# Mutating a minibinder against a bacterial YkgJ family cysteine cluster protein

Target sequence: MPKWWEKEPLRFECQPDCFKCCLKPGIIYFDSEDIRKAADYLGISPSELKKTFLTRDDGEWVLEVGGDGAPCSFLTDTGCGIHDGKPKQCQSYPFWRENMDSKSMWKLVGGFCPGIDTGPMIEIGTIKSFLQKFRH

Starting binder, 94 residues: MEIFQKGNTIIIIFDVKLIDPPLRLEIEIDEKRSKKGKREYLIKVKILKSDNGEVSDKDIKDIIRFVRIQFGKGRLRKPTIEFARNFFEFSFIN

In silico complex, binder last:
């Protein structure tokens, strides 16, 4: 049986000047490629990126958001400060396996992501590409 | 969406308008440190339907799963505890 989103095309468009996903409390995972890309964007070494921004959690490098009520450390007045160097988790949001398990889950994500069900229809191949990009 | 902190509690309030009738979710996240230094997170969820109707079993199940995915940290320590049909509590150990 095809997934529900293979039968009913999804619409999504990240809204201008929205950074609500950078405010959501949670954990952002950085694998070695994510670290390299973010470090390259900032013009620093991977070691400096880990030392300055990340912590070790159960064998993984992570960035904690909202643990003390503060937004993501990379959030600036104009949005994400590492935009083109974002980790795969952020690049693929909201197209995560868990967010797409059901139509209900997708609509619940719309509670804090205003791009849900807005804008153009997203090609199924593009959705599959996002789902493969962030698999934890 | 409103996010603010009261002491060690993070409070998140938002509306889910794509669900009909719309819902309001009020989420409280409390962190405390266990004896062995691990962090324990207590998450309380209140669900309010805009039409004041009863929250269905399916909606409750979906919302509990949603909150665990979006705001859960680490391993689930205790199962969902239902205090009322629209009020739930989880705890996690990181």
């Amino acid at each position: 049986m095809p997934k529900w989103w293979e039968k009913e095309p999804l619409r999504f468009e990240c809204q201008p000047d929205c950074f609500k996903c950078c405010l959501k409390p949670g954990i952002i995972y950085f694998d070695s490629e994510d670290i390299r890309k973010a470090a390259d964007y900032l013009g620093i070494s991977p070691s400096e990126l880990k030392k300055t921004f990340l912590t070790r959690d159960d064998g993984e490098w992570v960035l904690e958001v909202g643990g003390d009520g503060a937004p993501c450390s990379f959030l600036t007045d104009t949005g994400c400060g590492i935009h083109d160097g974002k980790p795969k988790q952020c690049q693929s949001y909201p197209f995560w396996r868990e967010n797409m398990d059901s139509k209900s889950m997708w609509k619940l994500v719309g509670g804090f992501c205003p791009g849900i069900d807005t804008g153009p229809m997203i090609e199924i191949g593009t959705i599959k590409s996002f789902l493969q990009k962030f698999r934890h | 969406m409103e996010i603010f902190q009261k002491g060690n509690t993070i409070i998140i309030i938002f509306d889910v308008k794509l669900i009909d009738p719309p819902l309001r979710l009020e989420i409280e996240i409390d962190e405390k440190r266990s004896k062995k230094g691990k962090r324990e997170y207590l998450i309380k969820v209140k669900i309010l339907k805009s039409d004041n109707g009863e929250v269905s079993d399916k909606d409750i199940k979906d919302i509990i799963r949603f909150v665990r995915i979006q705001f859960g940290k680490g391993r689930l320590r205790k199962p969902t505890i239902e205090f009322a049909r629209n009020f739930f509590e989880f705890s996690f150990i990181n």

The target is a YkgJ family cysteine cluster protein, possibly one domain of it. The binder's sheet lies across target residues Leu23 to Ile27 and Glu64 to Asp68, while its first helix meets a largely helical stretch from Glu98 to Phe112. All structures and binding effects here are computed estimates, and none has been tested experimentally. Mutations always refer to the binder.

## Trial 1: I12Y/E31V/I69V

Binder Ile12 rests on target Pro25, Glu31 grazes target Gly67, and Ile69 contacts target Glu98 and Met105. The variant is predicted to bind more tightly than the starting design, so all three mutations carry forward.

The binder shifts position. Tyr12 keeps Pro25, reaches target Phe112 and hydrogen bonds to the target's Leu23 backbone. Val31 settles against Gly67, and Val69 trades Met105 for target Trp96. Tyrosine's mix of ring and hydroxyl may help, but the credit can't be separated.

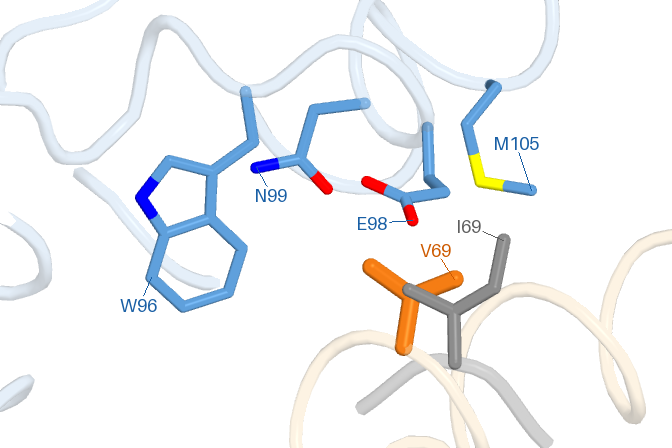
I69V near target Trp96, Glu98 and Met105, with the old side chain gray, the new one orange and target residues blue. In every panel, a dashed line is a polar contact in that particular model; a bond that most other predictions lack is treated as absent in the text.

## Trial 2: L18M/I29D/R39E

Binder Leu18 touches target Lys107 and Asp117, and Ile29 touches target Pro25. Arg39 lies against target Ile27 and forms salt bridges with target Asp57 and Glu64. The model says these mutations weaken the interface relative to the best design so far.

Met18 and Glu39 find no lasting partner, and Asp29 only brushes the target. Putting a negative charge beside an acidic patch is a likely cost.

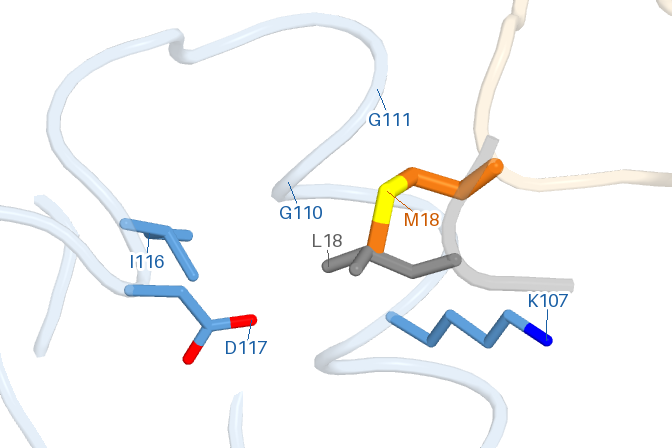
L18M near target Lys107, Ile116 and Asp117.

## Trial 3: Q5R/L18D/V31I

Binder Gln5 hydrogen bonds to the target's Gly69 backbone, Leu18 meets target Lys107 and Asp117, and Val31 covers target Gly67. Bottom line: predicted binding is about unchanged, and the best design so far stays.

Arg5 loses the hydrogen bond, and Asp18 keeps Lys107 but sits near the like-charged Asp117. Ile31 adds target Pro25 and Gly66, which may offset those costs.

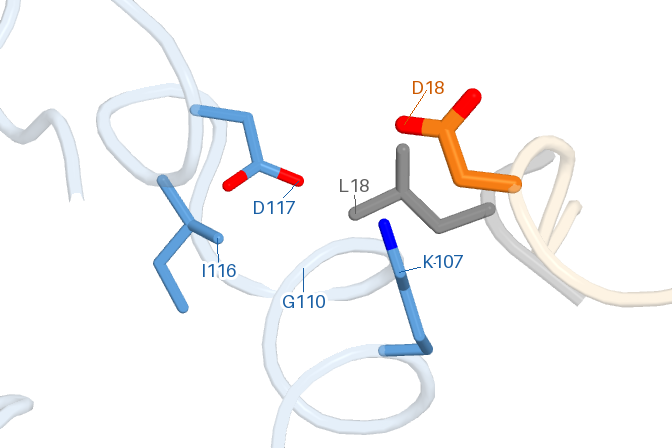
L18D near target Lys107 and Asp117.

## Trial 4: L18I/V31L

Binder Leu18 and Val31 again start against target Lys107, Asp117 and Gly67. Judged against the best design so far, this variant's predicted hold is far looser.

Ile18 keeps Lys107 and Leu31 keeps Gly67, while binder Arg33 and Lys38 lose salt bridges to target Glu64 and Asp57, respectively. These changes don't readily explain so large a drop.

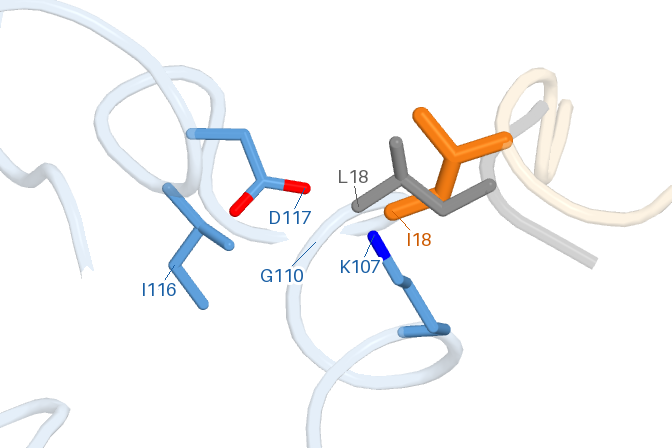
L18I near target Lys107 and Asp117.

## Trial 5: I10V/Y41F

Binder Ile10 contacts target Pro25 and Gly69, and Tyr41 lies on target Gly26. The result is predicted to bind about as tightly as the best design so far and is not kept.

Val10 retains only Pro25, while Phe41 covers both Pro25 and Gly26. The tyrosine hydroxyl looks dispensable.

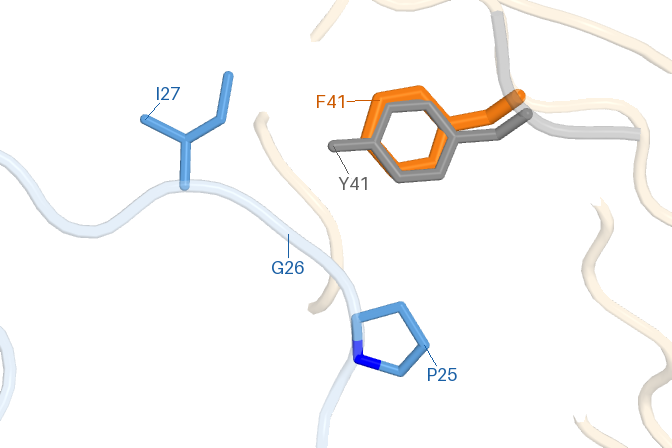
Y41F near target Pro25, Gly26 and Ile27.

## Trial 6: F14N/V69K/N94V

Binder Phe14 covers target Gly111 and Phe112, Val69 meets target Trp96 and Glu98, and Asn94 grazes target Ile27 and Tyr29. The model says this set greatly weakens the interface.

The binder moves. Asn14 keeps only Phe112, Lys69 swaps Trp96 for target Met105, and Val94 has no stable contact. Binder Tyr12 also loses its hydrogen bond and its contact with Phe112. Reduced hydrophobic cover plausibly contributes.

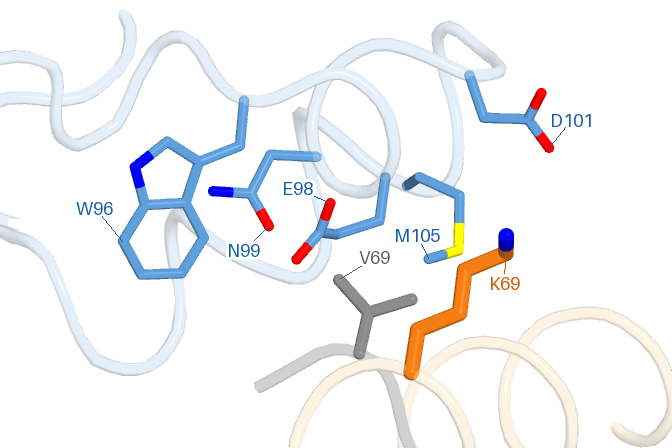
V69K near target Trp96, Glu98 and Met105.

## Trial 7: V16M/R65Q/K73E

Binder Val16 touches target Leu108. Arg65 and Lys73 pair with target Asp101 and Glu98, respectively, and also touch target Met105 and Trp96. Bottom line: poorer predicted binding.

Met16 adds target Gly111, Gln65 keeps Met105, and Glu73 turns toward target Gly26 and the Ile27 backbone. The salt bridges disappear, which probably outweighs the new contacts.

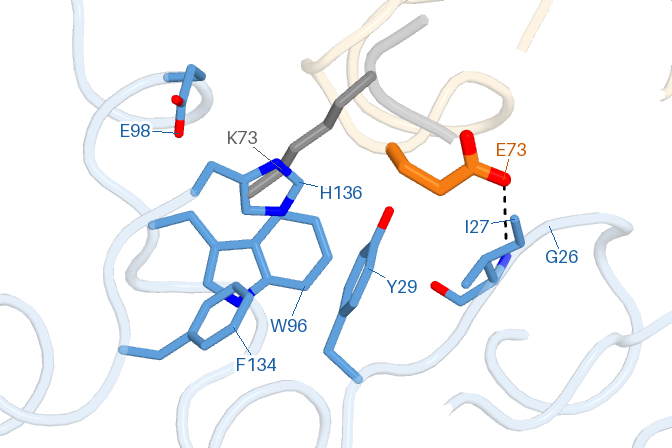
K73E near target Gly26, Ile27, Trp96 and Glu98.

## Trial 8: V16A/V31A/Y41F

Binder Val16, Val31 and Tyr41 sit on target Leu108, Gly67 and Gly26, respectively. Against the best design so far, the modeled hold is looser.

Ala16 hardly reaches Leu108, Ala31 keeps Gly67, and Phe41 adds target Pro25. Binder Arg39 loses its salt bridges. Since Y41F was tolerated in trial 5, the smaller alanines are the likelier cause.

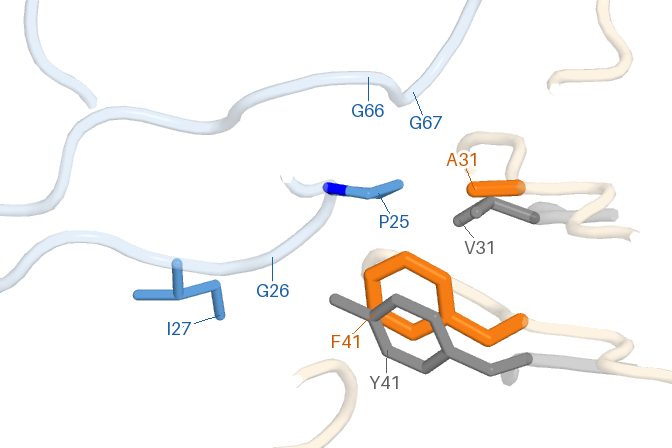
Y41F and V31A near target Pro25, Gly26, Gly66 and Gly67.

## Trial 9: G7A/R39P/V69T

Binder Gly7 skims target Asp68 and Gly69, Arg39 pairs with target Asp57 and Glu64, and Val69 touches target Trp96 and Glu98. This variant is predicted to be a looser binder than the best design so far.

Ala7 remains peripheral, Pro39 merely touches Glu64, and Thr69 loses Trp96. Proline removes both the charge and a backbone NH from a strand, making it a reasonable suspect.

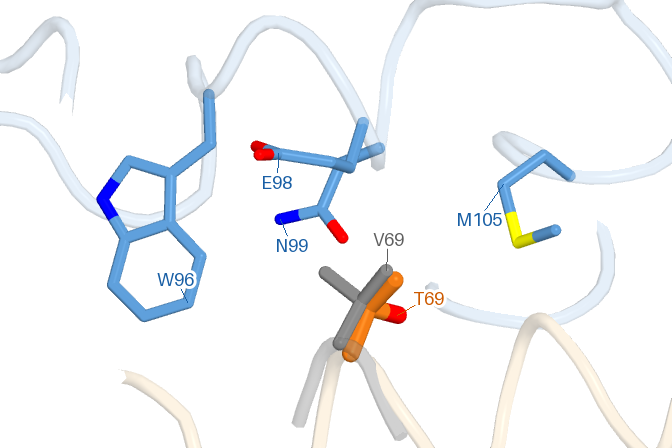
V69T near target Trp96 and Glu98.

## Trial 10: F14M/V16G/F71V

Binder Phe14 covers target Gly111 and Phe112, Val16 meets target Leu108, and Phe71 rests on target Lys24 and Pro25. The model says the changes weaken the interface sharply.

Met14 loses Phe112, and Gly16 has no steady partner. Val71 gives up the ring's contacts but gains a backbone hydrogen bond with target Ile27. That seems too little to repay the lost nonpolar surface.

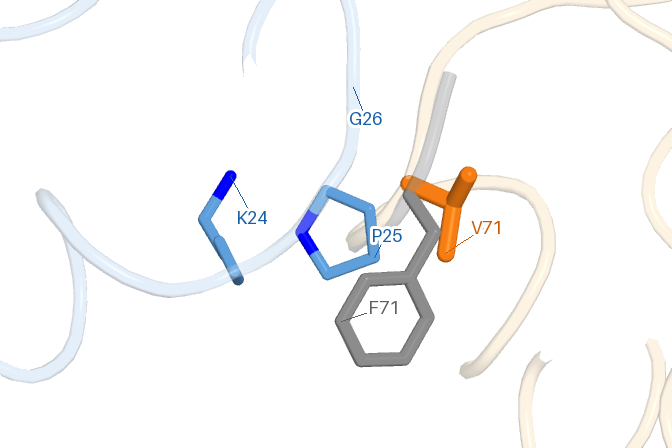
F71V near target Lys24, Pro25 and Gly26.

## Trial 11: K38I/R39H

Binder Lys38 forms salt bridges with target Asp57 and Asp58, and Arg39 with target Asp57 and Glu64. Bottom line: predicted binding is poorer.

Ile38 lies against target Ile27, Thr55, Asp57 and Glu64, while His39 hydrogen bonds to Glu64 and the target's Gly67 backbone. Binder Arg33 and Lys73 lose their salt bridges too. Here, extra contacts apparently don't replace complementary charge.

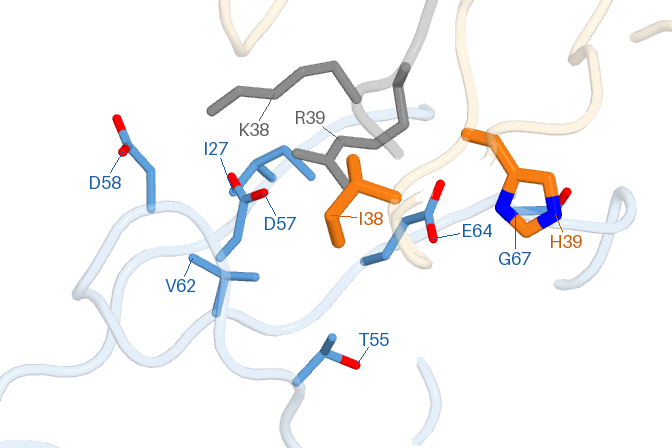
K38I and R39H near target Ile27, Asp57, Asp58 and Glu64.

## Trial 12: I3M/N94I

Binder Ile3 contacts target Leu23, and Asn94 only skirts target Ile27 and Tyr29. Compared with the best design so far, the predicted hold is much looser.

Met3 slips almost off Leu23, while Ile94 gains Ile27. Binder Ile10, Tyr12 and Arg39 lose contacts with target Pro25, Phe112 and Asp57, respectively, suggesting that the disturbance spreads across the sheet.

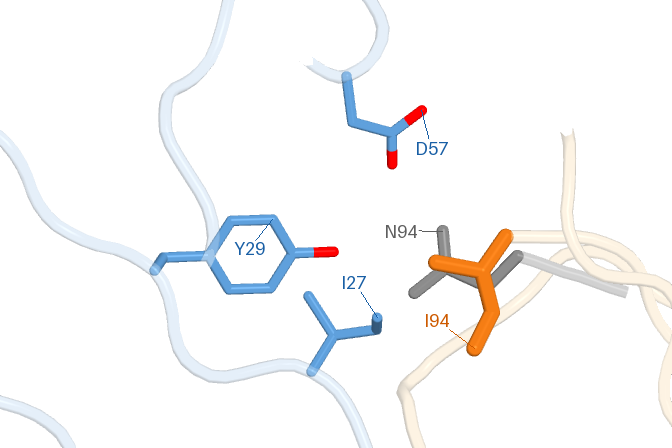
N94I near target Ile27, Tyr29 and Asp57.

## Trial 13: L18H/K58N

Binder Leu18 meets target Lys107 and Asp117, and Lys58 brushes target Ser104. The pair gives a looser predicted binder than the best design so far.

His18 hydrogen bonds to the Ser104 backbone and touches Lys107 and target Leu108, while Asn58 makes no lasting contact. Binder Ile19 loses Lys107 and Leu108, so histidine may be displacing a useful neighbor.

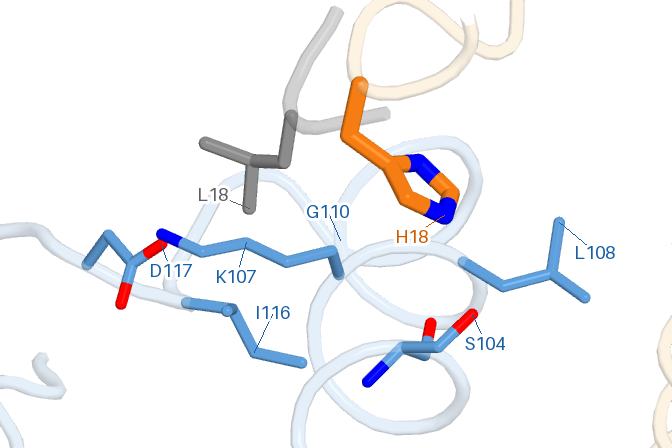
L18H near target Ser104, Lys107 and Leu108.

## Trial 14: R33A/Y41K/F66Q

Binder Arg33 pairs with target Glu64, Tyr41 covers target Gly26, and Phe66 nestles against target Met105, Leu108 and Val109. The model says this combination severely weakens the interface.

Ala33 and Lys41 largely disengage. Gln66 hydrogen bonds to target Asn99 and the Met105 backbone but loses Val109. A polar amide probably suits this greasy patch poorly, though the other losses could matter as much.

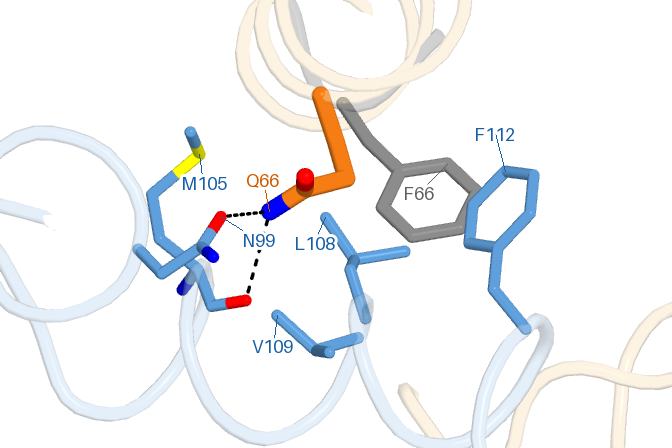
F66Q near target Asn99, Met105, Leu108 and Val109.

## Trial 15: N8Q/K38D

Binder Asn8 grazes target Asp68 and Gly69, and Lys38 pairs with target Asp57 and Asp58. Bottom line: predicted binding is essentially unaffected, and neither mutation is kept.

Gln8 reaches Asp68, while Asp38 has no stable partner. Lys38's salt bridges therefore look expendable, which points toward R39H as the problem in trial 11.

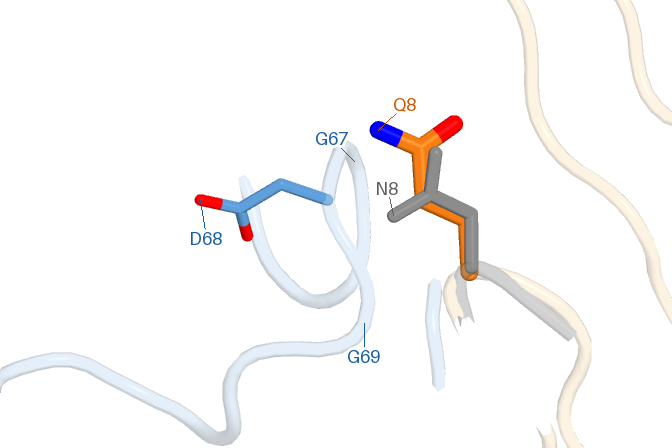
N8Q near target Gly67, Asp68 and Gly69.

## Trial 16: Y41D/Q70L

Binder Tyr41 lies on target Gly26, and Gln70 hydrogen bonds to target Tyr93 and Asn99. Beside the best design so far, this variant has a far looser modeled hold.

Asp41 disengages, and binder Arg39 loses target Ile27 and Asp57. Leu70 touches target Lys24 and Phe112, but its side chain cannot hydrogen bond. Either the lost ring or the lost amide could be responsible.

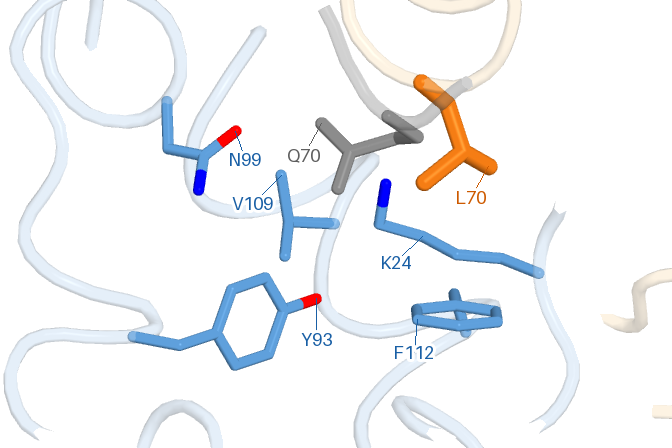
Q70L near target Lys24, Tyr93, Asn99 and Phe112.

## Trial 17: R39K/Y41E/Q70F

Binder Arg39 pairs with target Asp57 and Glu64, Tyr41 covers target Gly26, and Gln70 bonds to target Tyr93 and Asn99. The variant is predicted to bind far more loosely than the best design so far.

The binder shifts, leaving Lys39 and Glu41 without steady partners. Phe70 contacts target Lys24, Pro25 and Phe112 but lacks glutamine's side-chain hydrogen bonds. Keeping a positive charge at 39 does not preserve the salt bridges in this setting.

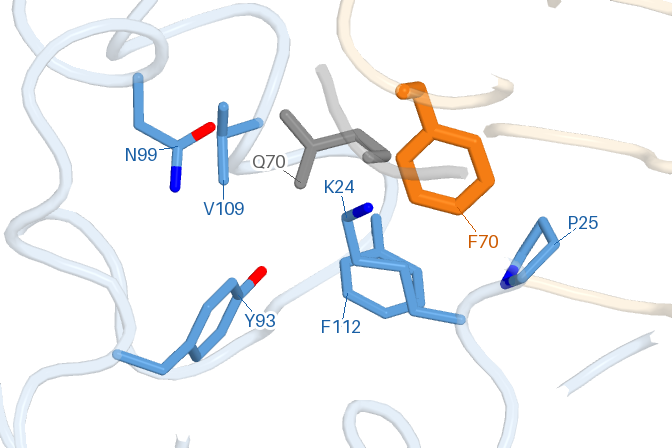
Q70F near target Lys24, Pro25, Tyr93, Asn99 and Phe112.

## Trial 18: Y41F/F71N

Binder Tyr41 sits on target Gly26, and Phe71 on target Lys24 and Pro25. The model says these mutations strengthen the interface, and both carry forward into a new best design so far.

Phe41 covers Pro25 and Gly26, while Asn71 hydrogen bonds to the Pro25 backbone. The two may be complementary, with one ring taking over the proline as the other gives way to a polar partner. Y41F brought no gain in earlier combinations, hinting that Asn71 matters, though it is never tested alone.

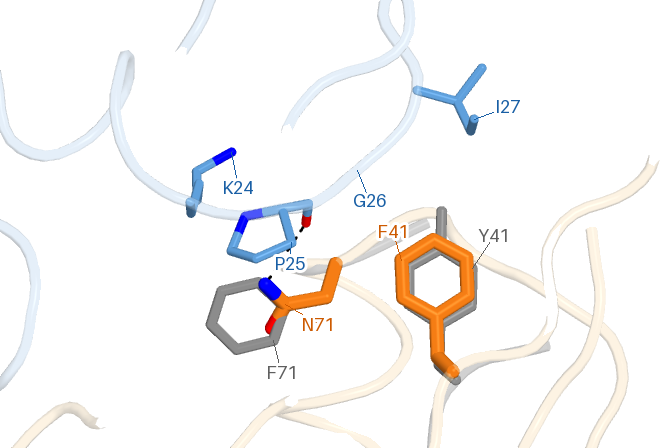
Y41F and F71N near target Lys24, Pro25 and Gly26.

## Trial 19: Q5K/F14I/R39L

Binder Gln5 bonds to the target's Gly69 backbone, Phe14 covers target Gly111 and Phe112, and Arg39 pairs with target Asp57 and Glu64. Bottom line: much poorer predicted binding than the best design so far.

Lys5 bonds to the target's Asp68 backbone instead, Ile14 loses Phe112, and Leu39 touches Glu64 without a salt bridge. The missing ring and charge are the likely costs.

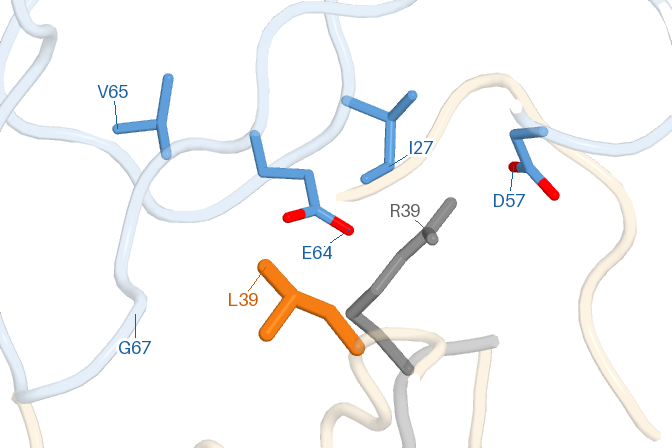
R39L near target Ile27, Asp57 and Glu64.

## The resulting design

The best design overall comes from trial 18 and carries I12Y/E31V/Y41F/I69V/F71N. It is predicted to bind far better than the start, with a confidently modeled interface.

Final sequence: MEIFQKGNTIIYIFDVKLIDPPLRLEIEIDVKRSKKGKREFLIKVKILKSDNGEVSDKDIKDIIRFVRVQNGKGRLRKPTIEFARNFFEFSFIN

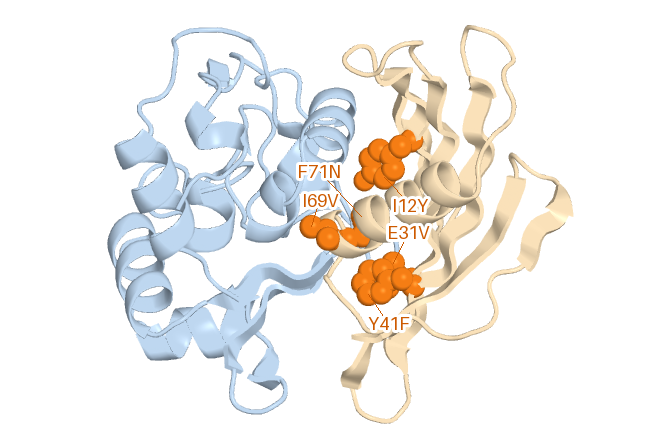
The final complex, with the target pale blue, the binder pale orange and side chains that differ from the start as orange spheres.

## What this target wants

Because the mutations came in groups, individual preferences are inferences. The predictions favor nonpolar cover on the target's Met105 to Phe112 helix, supplied by binder Phe14, Val16 and Phe66. Around target Leu23 to Gly26, they favor rings at binder positions 12 and 41, with Tyr12 and Asn71 hydrogen bonding to the target backbone. Modest hydrophobic side chains suit binder position 31, against target Gly67, and position 69, against target Trp96.

On the polar side, the models favor binder Arg39 facing target Asp57 and Glu64, as every variant replacing it fares worse. They also support keeping binder Gln70 for target Tyr93 and Asn99, and binder Arg65 and Lys73 for target Asp101 and Glu98. Binder positions 8, 10 and 38 appear more forgiving.

The predictions argue against charge at binder position 41, removing the rings at 14 or 66, shrinking 16, and trading Gln70's hydrogen bonds for hydrophobic bulk.